# Mutating a minibinder against an NTF2 family protein

The target is a nuclear transport factor 2 (NTF2) family protein, or possibly one domain of it.

Target sequence: MNIVAGLESLPEGPVRRMFAAAGDHDLEALVAEFSENYINITPNHPERNFAGTRQVRANWTSLFAGIPDLALQVHNAAAADERTVWVEWSLHGNRRDGPAVELAGVAIFTVDQGKLVGVHFYLEPVERASGDIDIAVRTTAGPVLPVGPEP

Starting binder, 72 residues: SSSSSDEDEDLTEEEYKVLAAKFEELLEEYEEENGKATYTDLFDLAEEAAEAVGVSEEQLALFMFRYFPIAI

Computed backbone of the complex, before any changes:
Amino acid sequence: MNIVAGLESLPEGPVRRMFAAAGDHDLEALVAEFSENYINITPNHPERNFAGTRQVRANWTSLFAGIPDLALQVHNAAAADERTVWVEWSLHGNRRDGPAVELAGVAIFTVDQGKLVGVHFYLEPVERASGDIDIAVRTTAGPVLPVGPEP
Amino acid sequence: SSSSSDEDEDLTEEEYKVLAAKFEELLEEYEEENGKATYTDLFDLAEEAAEAVGVSEEQLALFMFRYFPIAI
Repeated sequence: MNIVAGLESLPEGPVRRMFAAAGDHDLEALVAEFSENYINITPNHPERNFAGTRQVRANWTSLFAGIPDLALQVHNAAAADERTVWVEWSLHGNRRDGPAVELAGVAIFTVDQGKLVGVHFYLEPVERASGDIDIAVRTTAGPVLPVGPEP
Repeated sequence: SSSSSDEDEDLTEEEYKVLAAKFEELLEEYEEENGKATYTDLFDLAEEAAEAVGVSEEQLALFMFRYFPIAI
């Protein structure tokens, strides 16, 4: 079942098919949209940069295992040119071993010959803590919560 | 059947701790020899740890989900 809200905002092509496959938890269909030369860049966390479809498979296998009800939503999308798709999106679900997960942000995909060849990936946890702007500012400005499970 | 490990798809707290300890041991050894591990190296070391400890592929996926930041 494909339950990706906003999927039709994505231009036809490998980005839309990849999101649809992710929403269906269809690992093989998802990985098929990536080039073997795929480069994944996470500028805010460069230690997470990787290349190739083996790591794509490992990452999504891990996500589907850990969040069996993982769901995605596309909020906005734009084809900046014939090779570049900007996507504002989120994912959410319930961890098998813990609390709910909610991530939101932007992915900037590069497409070549009908396959995903790269991304600049900015997806971060949604913080629901209220009240103290000083805490929120410190979290944004410094290294605090990004590693390991958080309640 | 009786040899199925479907009930063993979960990763117990004990199994997680054993796997994490083995992974960290292998990572320390790796980085002493090779310098800082890349993200892909971390994946490879986690697979090696899982094989050494004797956990299933599903348990490894759950370990990686808990141990590493969510990455896509």

The site includes the target's helical stretch from Arg54 to Gly66, strand residues such as Trp89 and Phe121, and the charged Arg95, Arg96 and Asp97. The binder meets it with its second and third helices and its C-terminal tail. All structures and outcomes here are computed, and none is measured. Each variant is compared with the baseline, the best design so far.

## A61I and I72V

With A61I and I72V, the binder ranks far lower than the starting design. Originally, Ala61 in helix 3 makes a backbone hydrogen bond to target Ser62, and the terminal Ile72 rests against target Trp60, Leu63, Trp89 and Phe121. The variant has no reliable pose, so its contacts cannot show which mutation is responsible.

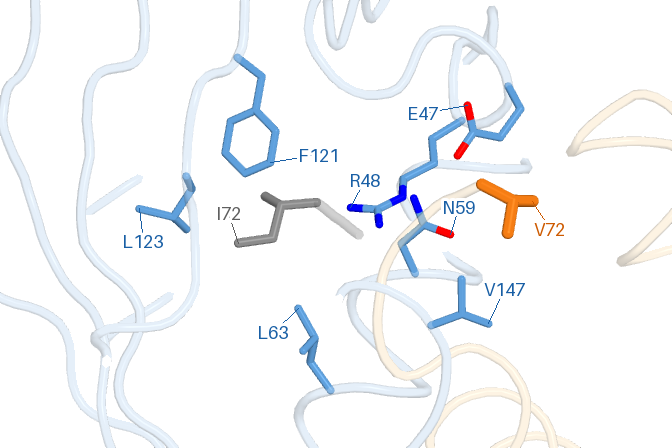
I72V overlaid on the earlier pose, with the old side chain gray, the new one orange and target residues, including Leu63 and Phe121, blue. Only one of the repeated predictions is pictured each time, with dashes for its possible hydrogen bonds; the text goes by what most predictions agree on, which may be fewer bonds.

## E58F and I72M

E58F with I72M is predicted to be helpful. In helix 3, Phe58 trades a salt bridge with target Arg96 for packing against that arginine and Ala65. The flexible Met72 leaves target Leu63, reaches Phe109 and adds a backbone hydrogen bond to Trp60. Either could improve the nonpolar fit, and both enter the baseline.

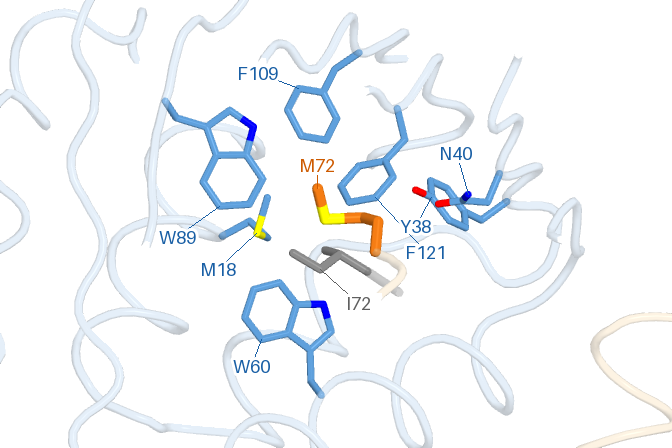
I72M among target Trp60, Trp89, Phe109 and Phe121.

## A71V and M72F

The tail mutations A71V and M72F rank much lower. Val71, like the alanine, hardly engages the target. Phe72 gains target Leu63, Leu91, Leu103 and Leu123 but loses Phe109 and the Trp60 hydrogen bond. Helix 2 also loses contacts with target Phe50 and Gln55, suggesting that the bulkier tail shifts the binder.

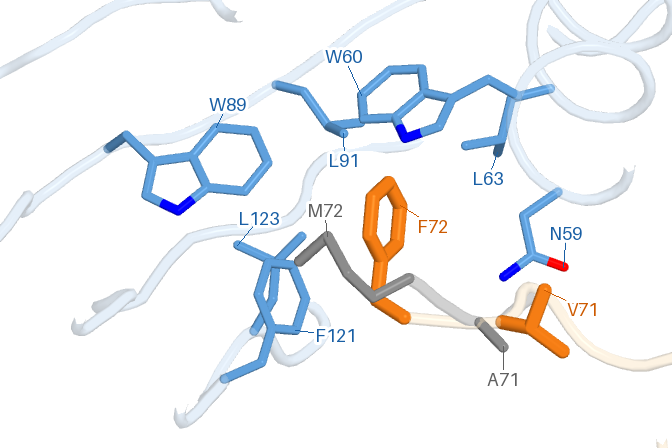
M72F and A71V near target Asn59, Trp60 and Trp89, with the old binder overlaid on the new pose.

## A61M and A71W

A61M and A71W are expected to give a far weaker binder. The baseline's Ala61 sits against target Thr61, while its Ala71 grazes target Phe50, Asn59, Leu63 and Phe121. Large side chains may not fit these spaces, though no dependable pose emerges to confirm it.

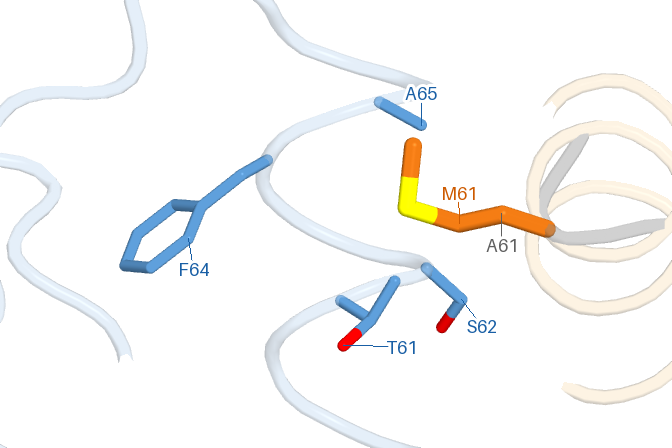
A61M overlaid on the earlier pose, beside target Thr61, Ser62 and Ala65.

## Y16E and L62Q

The pair Y16E and L62Q is predicted to be very harmful. Tyr16 in helix 1 has no lasting target contact, whereas Leu62 in helix 3 lies against target Ala65 and Arg96. The variant cannot be placed with confidence. Glutamine may spoil that packing, or losing the tyrosine may unsettle the binder's fold.

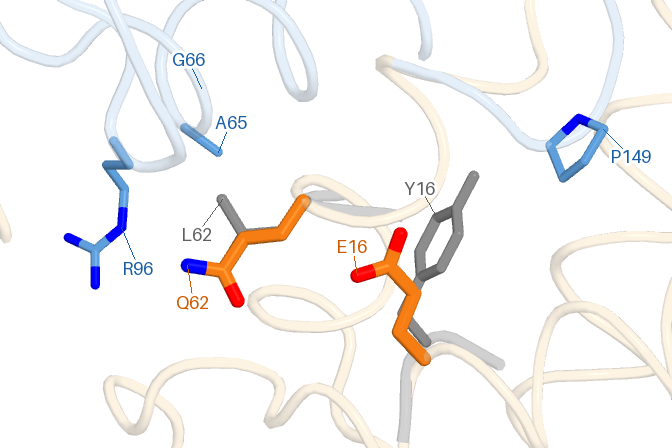
L62Q and Y16E overlaid on the earlier pose, with target Ala65 and Arg96.

## F43I and D44E

F43I and D44E, both in helix 2, rank far below the baseline. Ile43 keeps the phenylalanine's contact with target Ala58 but not Gln55, while Glu44 preserves the salt bridge to target Arg54. Binder Thr40 also loses its hydrogen bond to target Gln55, and binder Tyr39 leaves target Phe50. Keeping the charge pair apparently cannot offset a looser helix.

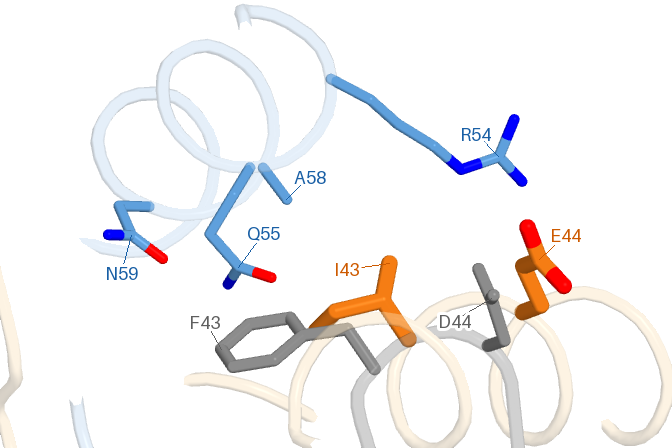
F43I and D44E facing target Arg54, Gln55 and Ala58.

## A61V and M64Y

Combining A61V with M64Y is predicted to do considerable harm. In the baseline's helix 3, Ala61 meets target Thr61 and Met64 only brushes target Ser62. The variant finds no convincing pose, perhaps because added bulk holds the two helices apart.

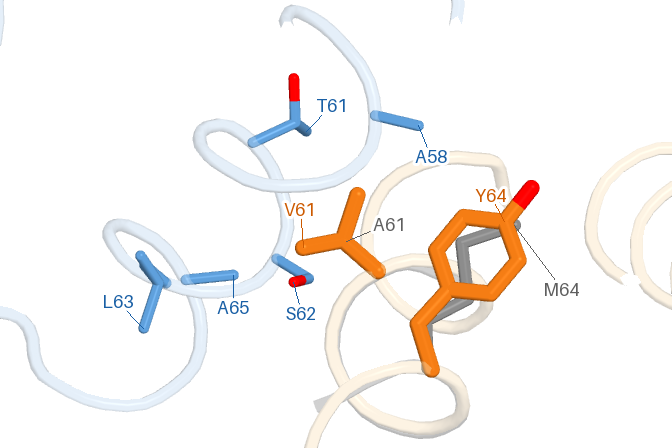
A61V and M64Y overlaid on the earlier pose, near target Thr61 and Ser62.

## K17E and M72I

K17E with M72I is predicted to be harmless, ranking about level with the baseline, which stays. Position 17 in helix 1 makes no steady target contact either way. Ile72 swaps target Phe109 for Leu63, and its backbone hydrogen bond moves from target Trp60 to Asn40. Isoleucine seems to serve about as well as methionine, hinting that E58F drove the earlier gain.

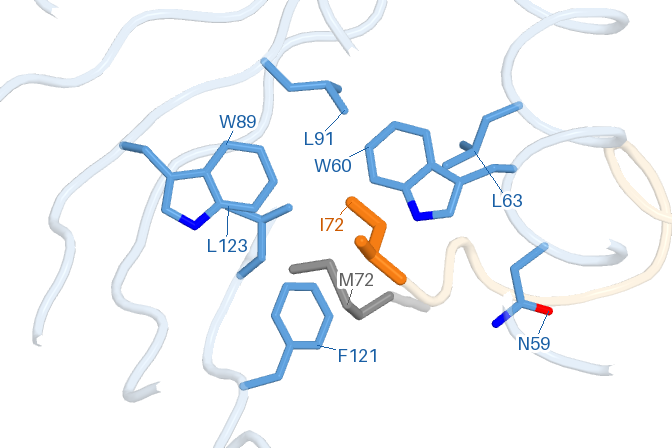
M72I among target Trp60, Leu63, Trp89 and Phe121.

## T40R and D44T

A much weaker binder is expected from T40R and D44T. They replace the helix 2 residues that hydrogen-bond to target Gln55 and pair with target Arg54, and no trustworthy pose results. Removing a negative charge while adding a positive one near that arginine is plausibly unfavorable.

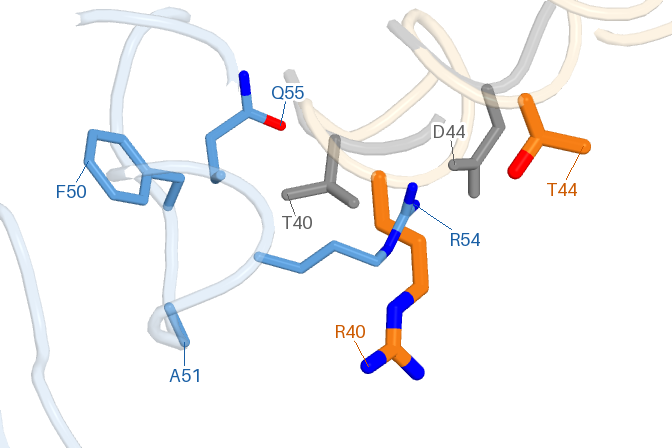
T40R and D44T overlaid on the earlier pose, by target Arg54 and Gln55.

## D8W and F65S

The variant carrying D8W and F65S ranks far lower. Asp8, in the N-terminal loop, only skims target Arg96, but Phe65 in helix 3 covers target Ser62, Leu63, Gly66, Ile67 and Arg95. A small, polar serine probably covers this patch poorly, although the pose is uncertain and D8W may contribute.

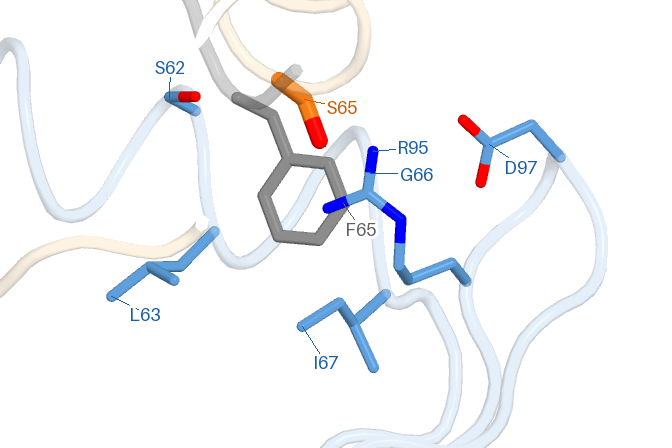
F65S beside target Leu63, Gly66 and Ile67.

## F43D and M72I

F43D and M72I are predicted to be strongly harmful. No credible pose replaces the baseline's, where Phe43 leans on target Gln55 and Ala58 and Met72 sits among aromatic rings. Since M72I was tolerated before, the likelier cause is putting a charged aspartate where a ring had packed.

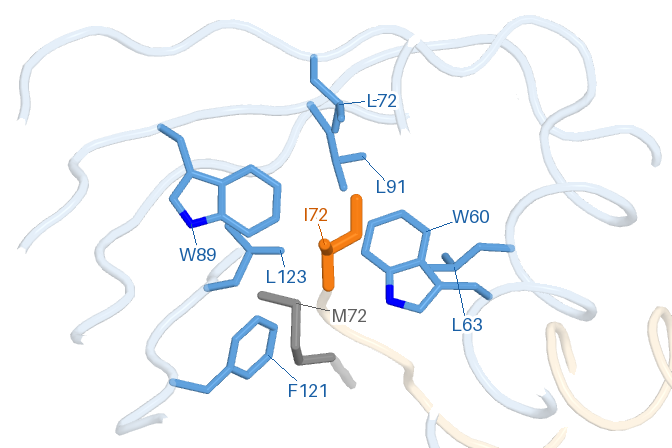
M72I overlaid on the earlier pose, near target Trp60, Trp89 and Phe121.

## A61L and F65I

A61L plus F65I ranks far beneath the baseline. The original residues lie along the target from Thr61 to Ile67, and the variant has no well-defined pose. Every enlargement of binder Ala61 so far ends this way, which suggests tight space, though none is tested alone.

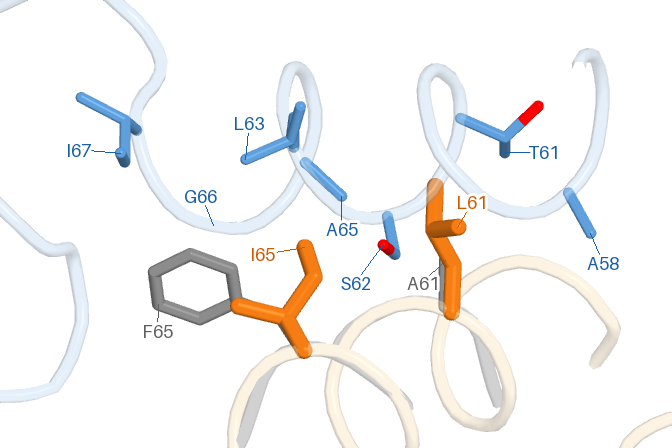
F65I and A61L overlaid on the earlier pose, along target Thr61, Ser62 and Gly66.

## M64A and A71N

M64A and A71N are expected to make a stronger binder. Ala64, like the methionine, scarcely meets target Ser62. Asn71 turns a marginal tail position into an engaged one, hydrogen-bonding to target Asn40 and the Arg48 backbone and resting on Phe50. Its amide, both donor and acceptor, is a likely but unisolated source of the gain. Both mutations carry forward.

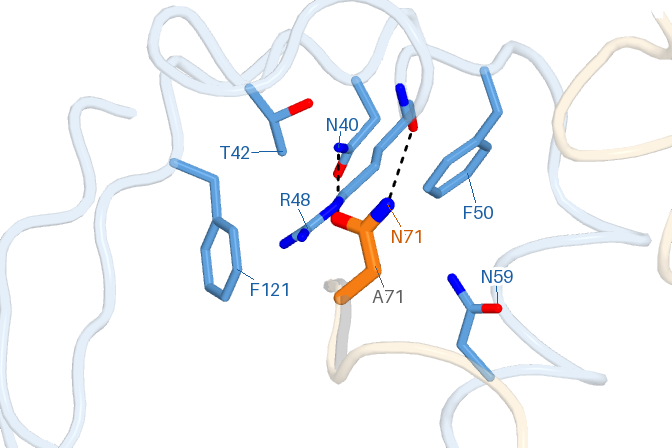
A71N with target Asn40, Arg48 and Phe50.

## Y39H and M72I

Against this new baseline, Y39H with M72I ranks much lower. Tyr39 in helix 2 spans target Arg48, Phe50 and Gln55, whereas histidine retains only Gln55. Ile72 stays in the hydrophobic pocket without the hydrogen bond to target Trp60, and binder Asn71 loses target Asn40 and Phe50. The smaller ring may be responsible, or isoleucine may suit the revised tail less well.

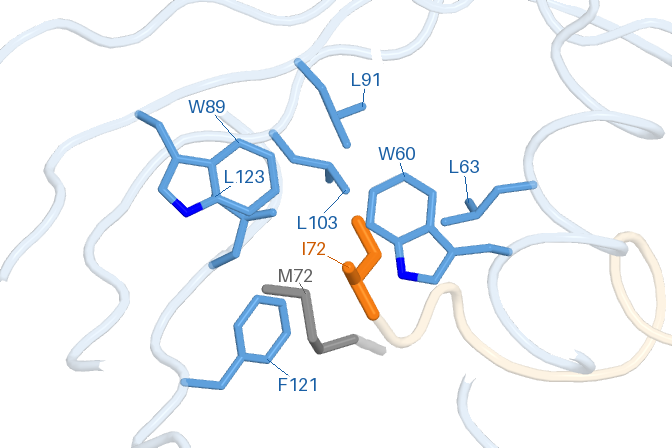
M72I among target Trp60, Leu63, Trp89 and Leu91.

## K36R and F65V

K36R with F65V ranks higher and becomes the baseline. Loop residue Arg36 just reaches target Glu47, where lysine had no steady contact. Val65 keeps the phenylalanine's packing except at target Arg95, which binder Arg66 now covers. Backbone hydrogen bonds to target Ser62 disappear, so the contacts do not clearly explain the gain, but position 65 evidently needs no ring.

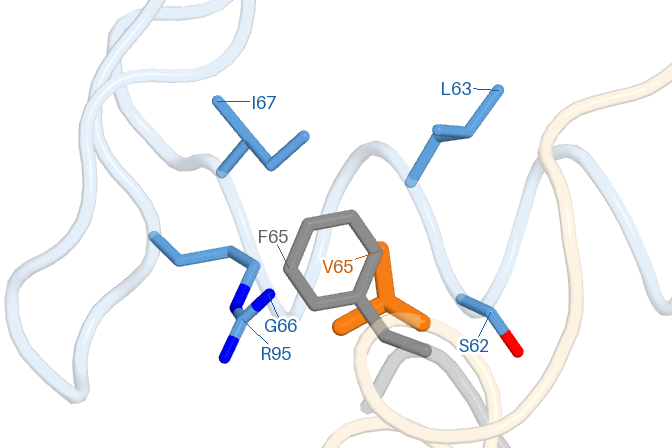
F65V against target Ser62, Leu63, Gly66 and Ile67.

## R36N and Y39Q

R36N and Y39Q are predicted to be very harmful and are not kept. Asn36 drops the faint contact with target Glu47. Gln39 holds target Arg48 and Phe50 but not Gln55, and binder Ile70 loses target Leu91. Like histidine, glutamine seems unable to span the surface that tyrosine covers.

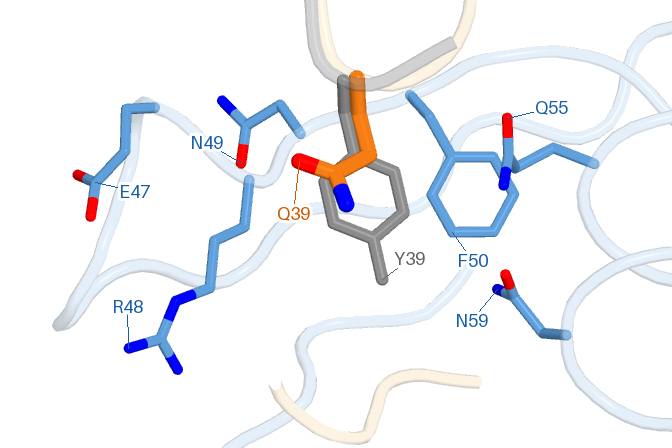
Y39Q near target Arg48, Phe50 and Gln55.

## The resulting design and what the target favors

The best design carries K36R, E58F, M64A, F65V, A71N and I72M. It ranks far higher than the start and has a confidently predicted interface.

Final sequence: SSSSSDEDEDLTEEEYKVLAAKFEELLEEYEEENGRATYTDLFDLAEEAAEAVGVSEFQLALFAVRYFPINM

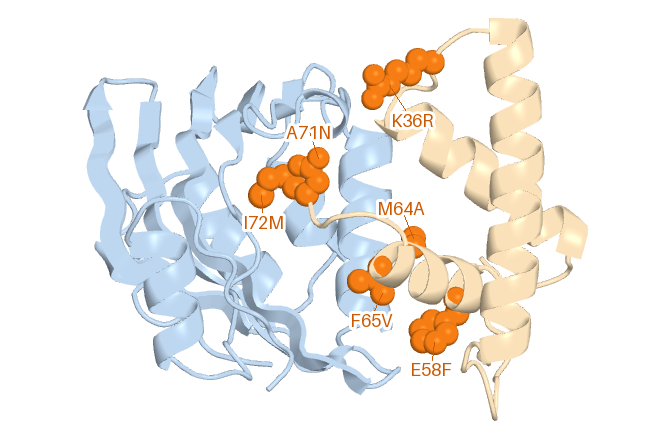
The final complex, with the target pale blue, the binder pale orange and side chains that differ from the start as orange spheres.

Because mutations come in pairs, preferences at single positions are inferences. On helix 2, the predictions favor aromatic Tyr39 and Phe43 around target Gln55, a hydrogen-bonding Thr40, and an acidic residue at 44 facing target Arg54. On helix 3, they favor nonpolar Phe58 and Leu62 against target Ala65 and Arg96, small alanines at 61 and 64, and a hydrophobic residue at 65, where valine suffices.

In the tail, they favor asparagine at 71 for hydrogen bonding, flanked by hydrophobic Ile70 and Met72, the latter reaching the pocket at target Trp60, Trp89 and Phe121. Isoleucine at 72 is tolerated in one setting. The predictions argue against enlarging binder Ala61, replacing the helix 2 aromatics, making positions 62 or 65 polar, or crowding the tail with valine or tryptophan at 71 or phenylalanine at 72.